# A minibinder against a Frankiaceae TNT domain-containing protein

The target was a TNT domain-containing protein from Frankiaceae, possibly a single domain of the full protein. Its binding site consisted mostly of loops, where prolines and aromatic side chains lay among polar and charged ones.

Target sequence: MLFRRMLMSLAAGGLFFATSATTAADAAELPRIQPFDQCSTADLQNDPRLGPAKLPFFGEVGEELDDYERTGKHSAAQFIGTWWDPSARPSPFLSIAGNWVFPPQNGYYLNDDGTPVRTVTTLRPGQQIDRFGLPRGSFLSPRGTDYDERSLPPSNLDDATDPGGCNYRIYQVAKEFQVFSGPIRPWFDQPGNGQQYQVVCALVPGSAASPLCNPSSGNLQVQYLLDNNYLVEIPVDNRTV

Starting sequence of the 65-residue helical minibinder: MDKNEYSSQYFDDDYFIDKLIEIGISEEQLLEYFKYLREQGNPLEFSEEEMLELAKEFLEEVKKR

Computed backbone of the complex, before any changes:
Amino acid sequence: MLFRRMLMSLAAGGLFFATSATTAADAAELPRIQPFDQCSTADLQNDPRLGPAKLPFFGEVGEELDDYERTGKHSAAQFIGTWWDPSARPSPFLSIAGNWVFPPQNGYYLNDDGTPVRTVTTLRPGQQIDRFGLPRGSFLSPRGTDYDERSLPPSNLDDATDPGGCNYRIYQVAKEFQVFSGPIRPWFDQPGNGQQYQVVCALVPGSAASPLCNPSSGNLQVQYLLDNNYLVEIPVDNRTV
Amino acid sequence: MDKNEYSSQYFDDDYFIDKLIEIGISEEQLLEYFKYLREQGNPLEFSEEEMLELAKEFLEEVKKR
């Protein structure tokens, strides 16, 4: 459309005059309005541990973040002081000394005998599940689980490849497979209690031979399920302002 | 170090880190290597194989010091 690129201003018009909205747009100095269904590229306080400075109000991610408070009742400094261990092995994605203090036993509640509160469950074709994270991870939730029910740190909302997407991915089950399933305990100042699915090598036939199986933890990357047609990634349903 | 307790739920990278250590990256070098990765590009776009190759390049750079 020629008019749009002709700086709208003057082709608009017969009216276009000396003044135009195109001049403001041409200046490229107009404040960028963050769309209401996207995460910002910039992180809160320029700290990638705190996640995107602006979070969406609308769209599927916005609905899942509706009552999310990233540091709970604490300041950012108190939150980091509680949940960040500066001596832990660093994450390749944060590139900051240390790492999060993750919950023990994969975040499950524990029975009186110390075993995790979890069951083996079968995910069946047509079910939809989601994740705030890369397919290198092994944990998923039923689609639409609120972010604060997942007990995730704020940095799980960051995706340098597509910041506006909030690191959110939806999958549909195409071929049945088994997972461990159970509620996740409160962590990172979040209420938790969402249903988590844990993908493990022992429950997916043939996966133990894959480099995507971690033999120390027994966890299997979601990527294996994509590569082997157990899951298909589906588009996030955008509902803009 | 109890890797099984901490692996998996948020950053399932302990197994990848163990591969880095087998290549010759020390625990103390991990942060510097991850910063090197980000200087080379977006780590989210590298495969694990590419990141391991970059680890070998990192070690060559360190040897020049």
């Amino acid at each position: 459309m020629l008019f749009r690129r002709m700086l709208m201003s003057l082709a608009a018009g017969g009216l276009f005059f000396a003044t135009s909205a195109t001049t403001a747009a041409d200046a490229a100095e107009l404040p960028r309005i963050q769309p209401f269904d996207q995460c910002s590229t910039a992180d809160l306080q320029n700290d990638p541990r705190l996640g995107p400075a602006k979070l969406p109000f609308f769209g599927e991610v916005g609905e899942e973040l509706d009552d999310y408070e990233r540091t709970g009742k604490h300041s950012a400094a108190q939150f980091i002081g509680t949940w960040w261990d500066p001596s832990a092995r660093p994450s390749p994605f944060l590139s900051i000394a240390g790492n999060w203090v993750f919950p023990p036993q994969n975040g499950y509640y524990l029975n009186d005998d110390g075993t995790p509160v979890r069951t083996v469950t079968t995910l069946r074709p047509g079910q939809q599940i989601d994740r705030f994270g890369l397919p290198r991870g092994s944990f998923l939730s039923p689609r639409g689980t609120d972010y604060d029910e997942r007990s995730l740190p704020p940095s799980n909302l960051d995706d340098a490849t597509d910041p506006g997407g909030c690191n959110y991915r939806i999958y549909q089950v195409a071929k049945e497979f088994q997972v461990f399933s159970g509620p996740i305990r409160p962590w990172f100042d979040q209420p938790g209690n969402g249903q988590q699915y844990q993908v493990v090598c022992a429950l997916v036939p043939g996966s133990a031979a894959s480099p995507l199986c971690n033999p120390s933890s027994g966890n299997l990357q979601v990527q294996y399920l994509l590569d082997n047609n157990y899951l298909v990634e589906i588009p996030v349903d955008n509902r803009t302002v | 170090m109890d890797k099984n307790e901490y692996s998996s739920q948020y950053f399932d990278d302990d197994y990848f880190i163990d591969k880095l250590i087998e290549i010759g990256i020390s625990e103390e070098q991990l942060l510097e290597y991850f910063k090197y990765l980000r200087e080379q590009g977006n780590p989210l776009e590298f495969s694990e194989e590419e990141m391991l190759e970059l680890a070998k390049e990192f070690l060559e750079e360190v040897k020049k010091r």

All structures and changes in binding described here were computed, and none was measured experimentally. Swaps always refer to the binder, and residues of the target are identified as such.

## Helix 1 and the edges of the interface

The first variant carried Q9M, at a helix 1 glutamine that rested against target F139. Predicted affinity was essentially unchanged, and the starting design was kept. The variant could not be placed reliably, so the methionine's contacts were unknown.

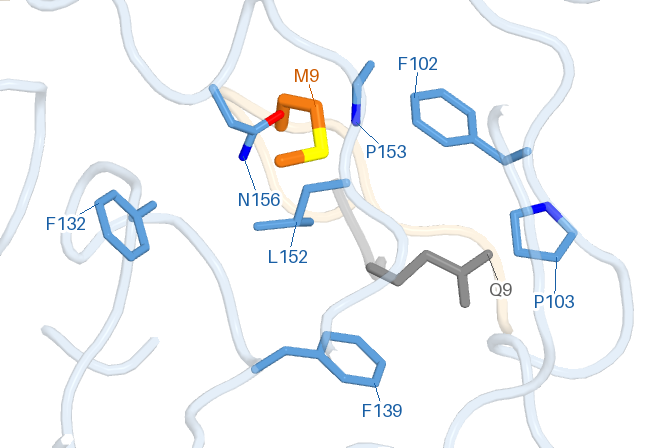
Q9M is overlaid on the earlier pose near target F102, P103 and F139, with the old side chain gray, the new one orange and target residues blue. Dashes in these pictures mark polar contacts in a single prediction; a bond that most other predictions lack is treated as absent in the text.

The next variant combined E22K, K35Q, E45S and E50K. Binder K35 grazed target S95 and binder E45 grazed target T161, while the other two had no lasting partner. Predicted binding held level. The new residues were equally peripheral, which probably explained why the shift in charge mattered so little.

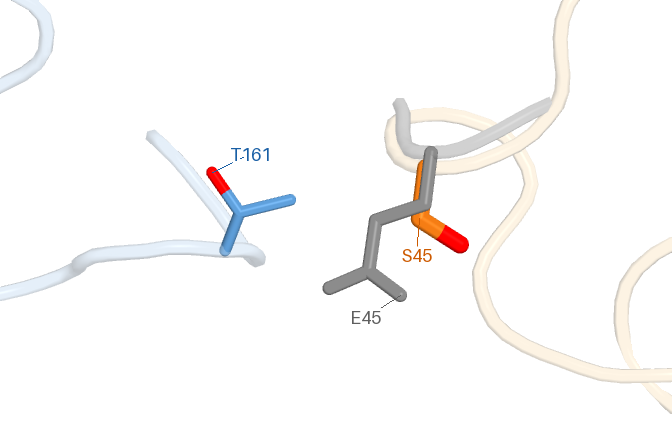
E45S is shown beside target T161.

D2S and F46Y changed a loop aspartate with no regular contact and a phenylalanine whose backbone hydrogen-bonded to target R136. There was no appreciable change in predicted affinity. Binder Y46 only brushed that arginine, but binder Y6 settled against target P104, perhaps in compensation.

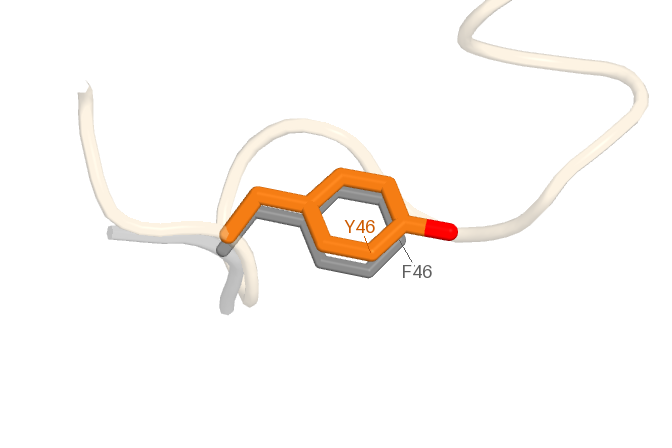
F46Y is shown with no target residue near enough to draw.

## The loop around target R89 and F93

D14W replaced a helix 1 aspartate that formed a salt bridge with target R89. The swap was predicted to diminish binding. No dependable pose emerged, but a bulky, neutral indole cannot supply the charge that pairs with arginine, a likely cause of the loss.

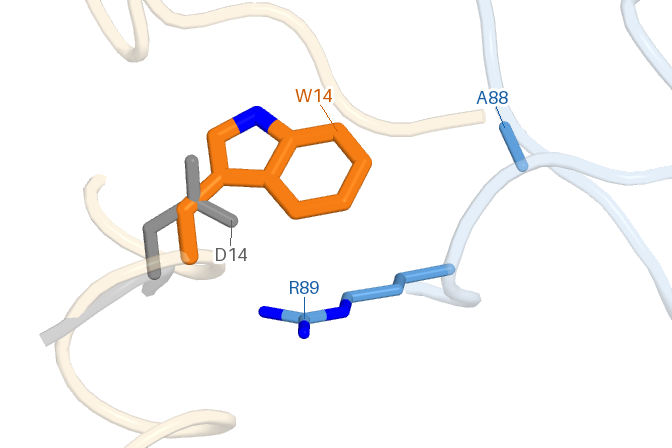
D14W is shown with target A88 and R89.

E5L, L30R and F34I altered residues that lay against target P104, target P90 and target P90 to P92, respectively. Predicted affinity decreased, and the pose was uncertain. Adding a charge and removing an aromatic ring may have spoiled the fit of helix 2 to the nonpolar prolines, although no swap was tested alone.

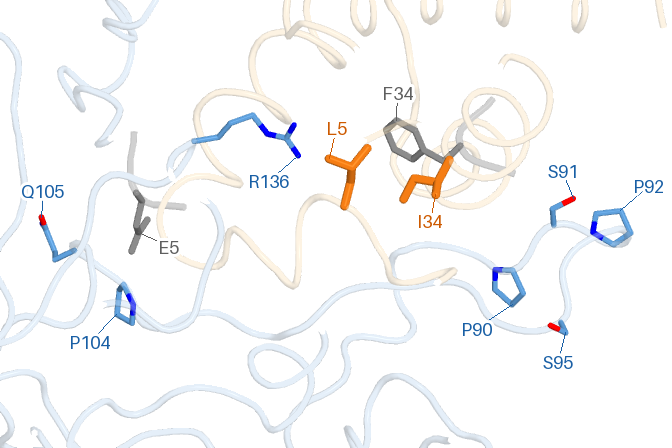
F34I and E5L are shown with target residues including P90, P92 and P104.

D13L changed a helix 1 residue touching target P92, and its companion L44M changed a loop residue nestled among target F93, L134, D159 and A160. The pair brought a predicted gain and became the best design so far. Binder L13 now leaned on target S91, while M44 kept the leucine's partners. Shedding a charge beside the target loop could have helped, as could methionine's flexibility.

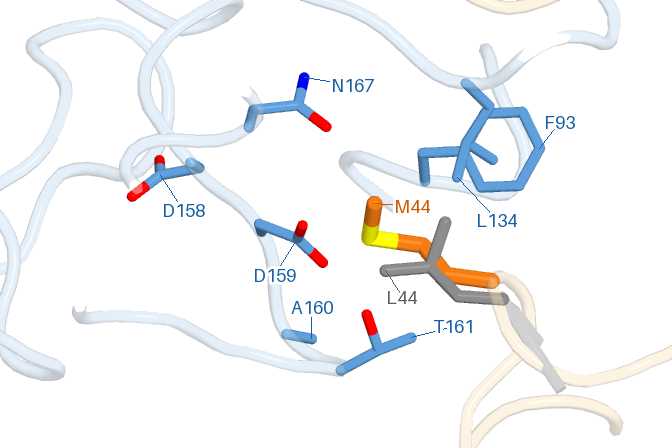
L44M is shown among target F93, L134, D159 and A160.

In that design, binder D2 touched target P104. D2S was now paired with M44L, which restored leucine beside target F93 and L134. Predicted affinity was lower, with no reliable pose. This hinted that methionine had contributed to the earlier gain, though removing the aspartate might also have mattered.

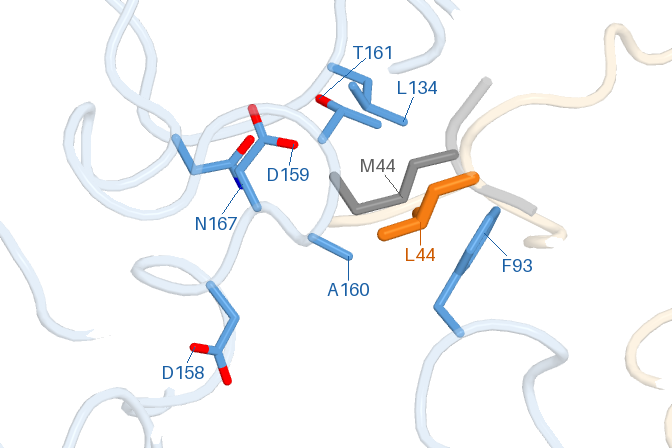
M44L is shown with target F93, L134 and D158 to T161.

D14R, I21D, R38N and P43T came together. Binder D14 paired with target R89, which binder I21 lightly touched. Binder R38 hydrogen-bonded to the backbone of target F93 and lay against target S95, and binder P43 rested on the same phenylalanine. The result was a large predicted loss. The pose was unresolved, but turning a salt bridge into a meeting of positive charges was one plausible contributor.

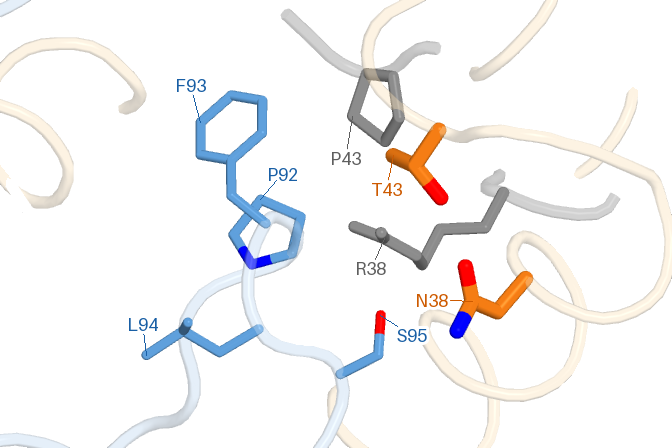
P43T and R38N are shown along target P92 to S95.

Another variant joined D2E to M44L, again changing the residues at target P104 and the target F93 patch. Predicted affinity fell. The binder shifted, E2 found no stable partner, and binder D12 lost its hydrogen bond to target S217. Leucine reached the same residues as methionine, so the contacts did not explain any preference between them.

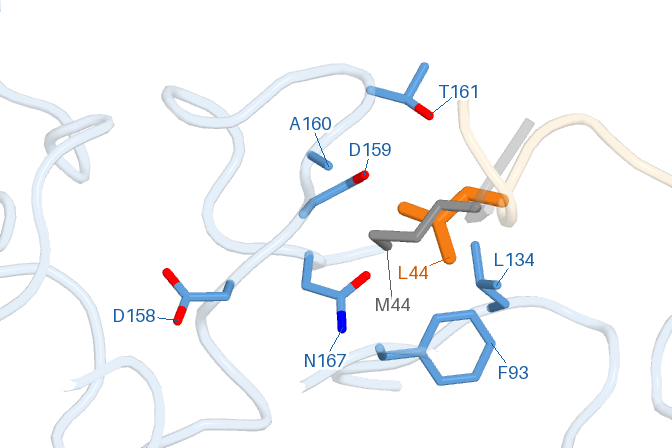
M44L is shown near target F93, L134, D159 and A160.

## The aromatic residues of helix 1

Y10W, F11E and I17F replaced a tyrosine on target F93, a phenylalanine against target P92, F93 and R136, and an isoleucine alongside target R89. Together they were predicted to diminish binding. No trustworthy pose was available, so crowding by the larger rings or an unfavorable setting for the glutamate remained conjecture.

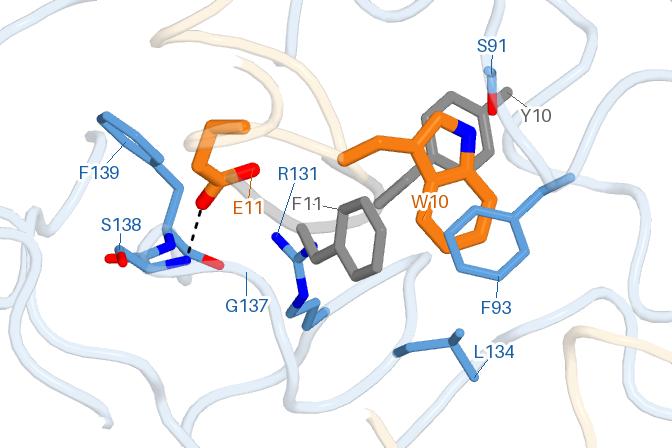
Y10W and F11E are shown with target residues including F93, L134 and F139.

Y10W was also combined with Y15Q and F34I. Binder Y10 had touched target F93, binder Y15 target N214 and P215, and binder F34 target P90 to P92. A predicted loss followed. In a shifted pose, W10 additionally reached target L134 and binder R38 bonded to the backbone of target P92. However, Q15 only skimmed its partners, I34 lost target S91, and binder Y6 left target N106. The smaller side chains may have given up more packing than tryptophan added.

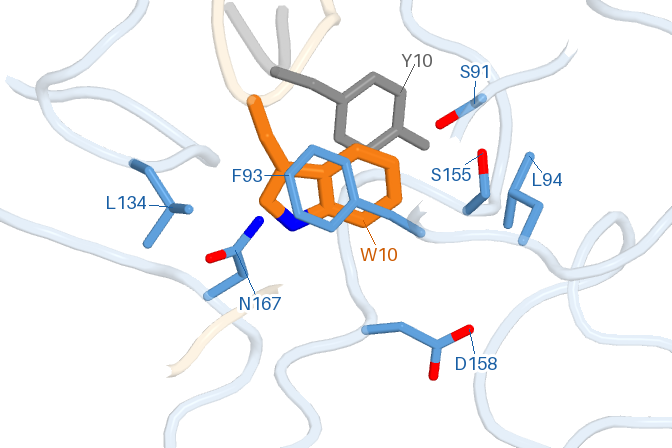
Y10W is shown near target S91, F93, L94 and L134.

## Helix 2 and the loop that follows it

R38H alone replaced the arginine that bonded to the backbone of target F93 and lay against target S95. Predicted affinity increased, making this the best design so far. Histidine kept the serine contact and hydrogen-bonded to the backbone of target P92 instead. A compact ring probably suited this close approach better than a long, flexible, charged chain.

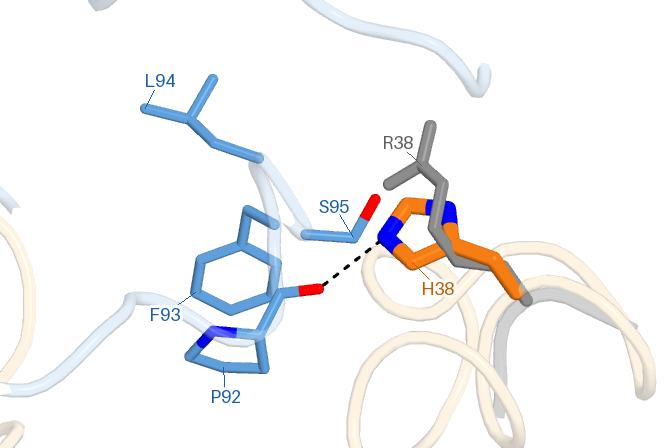
R38H is shown beside target P92, F93, L94 and S95.

M44S shortened the side chain lying among target F93, L134, D159 and A160. Predicted affinity stayed about the same, and methionine was retained. Serine kept only target L134, and binder Y6 lost target F102, but binder H38 gained a hydrogen bond to target S95. That bond may have offset the lost packing, and bulk at position 44 appeared dispensable.

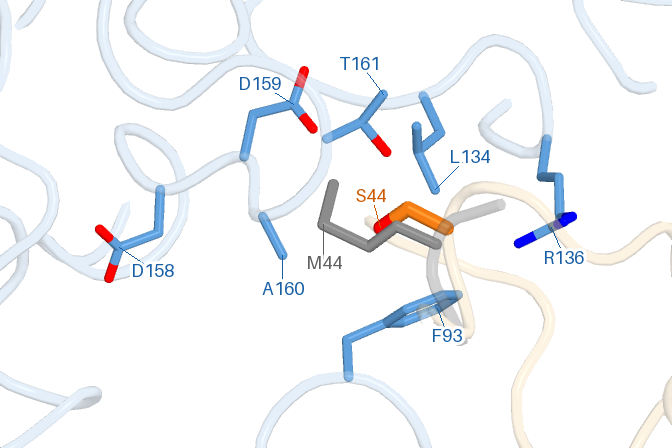
M44S is shown with target F93, L134, R136 and D159.

## The start of helix 1 and the surface near target F102

Q9M returned alongside I21E and E45A. By then binder Q9 rested on target F102, binder I21 grazed target R89, and binder E45 lay against target T161. The combination was predicted to boost binding and was carried forward. M9 contacted target P103 and L152 and made a backbone hydrogen bond to target R131, E21 formed a salt bridge with target R89, and A45 scarcely reached the threonine.

Elsewhere, binder M51 met target P92 and binder E57 paired with target R4, while binder L13 left target S91 and binder D18 released target R89. The new packing and charge pairs could both have helped, although Q9M alone had made no difference in the starting design.

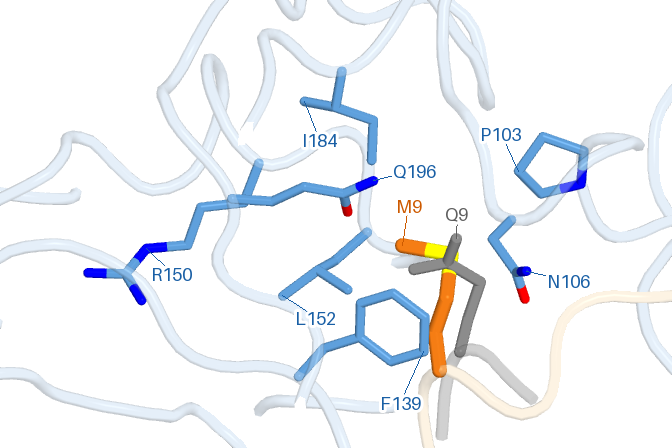
Q9M is shown among target P103, N106, F139 and L152.

M9F, Y15L and F46T changed that methionine at target P103 and L152, the tyrosine on target N214 and P215, and the residue whose backbone bonded to target R136. Predicted affinity dropped sharply. F9 lay against target F102 and P103, but L15 and T46 made only glancing contacts, and the shifted binder lost its M51 and E57 interactions. As with Y15Q, removing a ring from the target proline may have been costly.

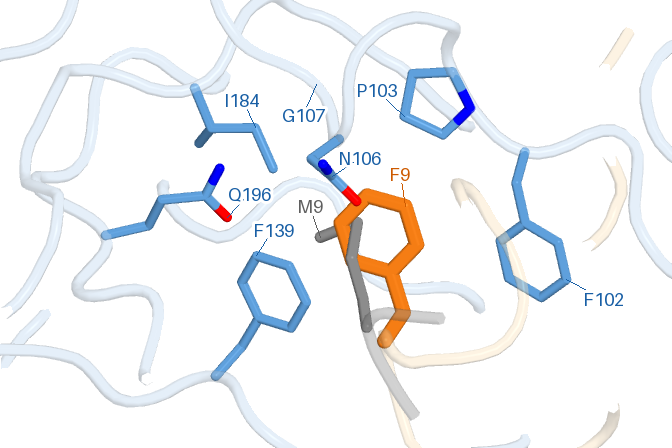
M9F is shown near target F102, P103, N106 and F139.

K3S, Q40K and M44L replaced an unengaged lysine, a glutamine against target R4, and the methionine at the target F93 patch. Predicted affinity was much lower. K40 had no steady partner, L44 lost target A160, and the salt bridge from binder E57 to target R4 disappeared, although binder S8 gained a hydrogen bond to target N106. Repulsion between the new lysine and target R4, or a poor fit of the branched leucine, might have been responsible.

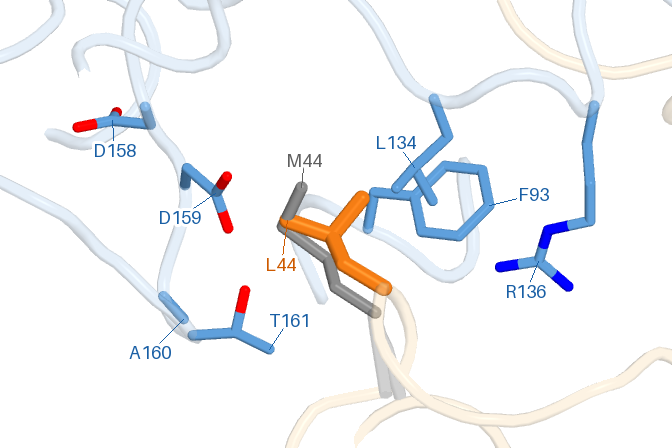
M44L is shown beside target F93, L134, D159 and A160.

S8G and L13Q replaced a serine hydrogen-bonded to target N219 and a leucine now lying along target R89. Predicted affinity decreased. G8 made a backbone-to-backbone bond with target S138, and Q13 bonded to the backbone of target P90 while touching target S91 and P92, but binder E57 lost its salt bridge. The new bonds perhaps failed to repay the lost contacts and glycine's tendency to loosen a helix.

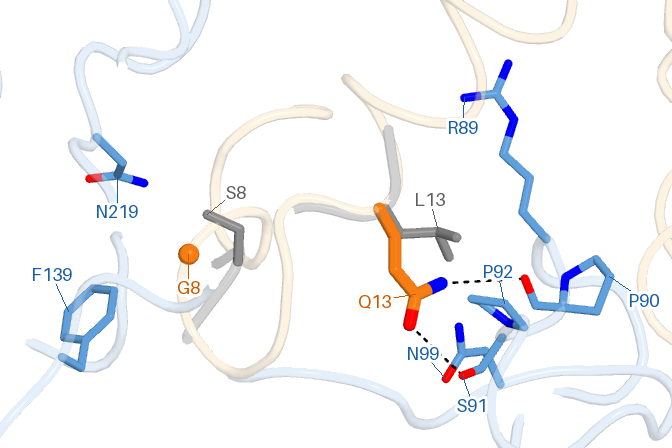
L13Q and S8G are shown with target R89 to P92 and N219.

D2S, Y6S, F11S and Y36F were made together. Binder D2 had no consistent contact, binder Y6 brushed target F102, and binder Y36 brushed target M1 and R4, whereas binder F11 sat against target P92, F93 and R136. Predicted affinity was higher, and all four swaps were kept. S6 grazed target Q105, S11 grazed target N214, S216 and S217, and S2 and F36 were unengaged.

The pose had moved: binder S8 now hydrogen-bonded to target N106, and binder Y10 to the backbone of target W100. Binder M9 lost its bond to target R131, and binder D12 and L30 lost their packing against target N214 and P90, respectively. Smaller side chains may have let helix 1 settle differently, though no single swap could be credited.

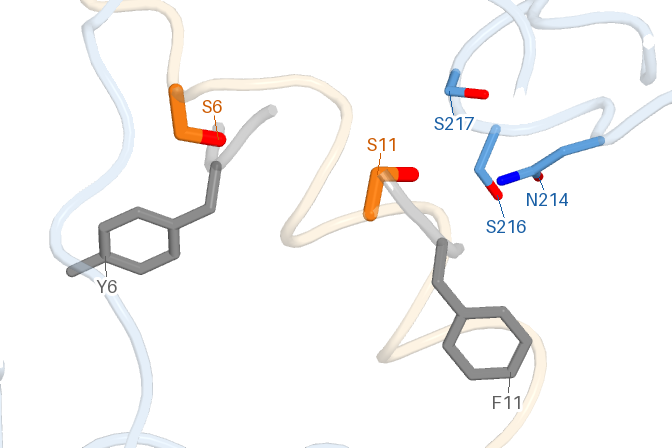
F11S and Y6S are shown with target N214, S216 and S217, with the old binder overlaid on the new pose.

## What the target wants from a binder

That variant was the best overall, with a confidently modelled interface and far higher predicted affinity than the start. It carried D2S, Y6S, Q9M, F11S, D13L, I21E, Y36F, R38H, L44M and E45A.

Final sequence: MSKNESSSMYSDLDYFIDKLEEIGISEEQLLEYFKFLHEQGNPMAFSEEEMLELAKEFLEEVKKR

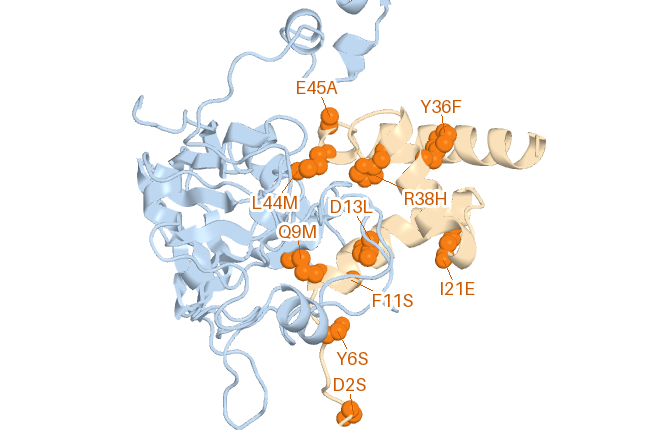
The final complex is shown with the target pale blue, the binder pale orange and side chains that differ from the start as orange spheres.

The predictions favored surrounding target R89 with acidic side chains at binder positions 14, 21 and 27 and aliphatic ones at 13 and 17. Along target P90 to A97, they favored nonpolar packing from binder L31, F34 and P43, with histidine at 38 bonding to the target backbone. R38H was the only gain traced to a single swap. In the following loop, methionine at 44 covered target F93 and L134, although serine was tolerated, and the backbone of binder F46 held target R136.

Around the start of helix 1, the favored arrangement placed binder M9 and Y10 against target F102 and an aromatic Y15 on target P215. The small polar binder residues S7, S8 and D12 supplied hydrogen bonds to the patch formed by target N106, N214, S217 and N219.

The predictions argued most directly against replacing the acid at binder position 14 with a bulky neutral residue. With less certainty, because the swaps came in groups, they also disfavored leucine at 44, tryptophan at 10, glycine at 8, positive charge at 14, 30 or 40, and loss of the aromatic rings at 15 and 34.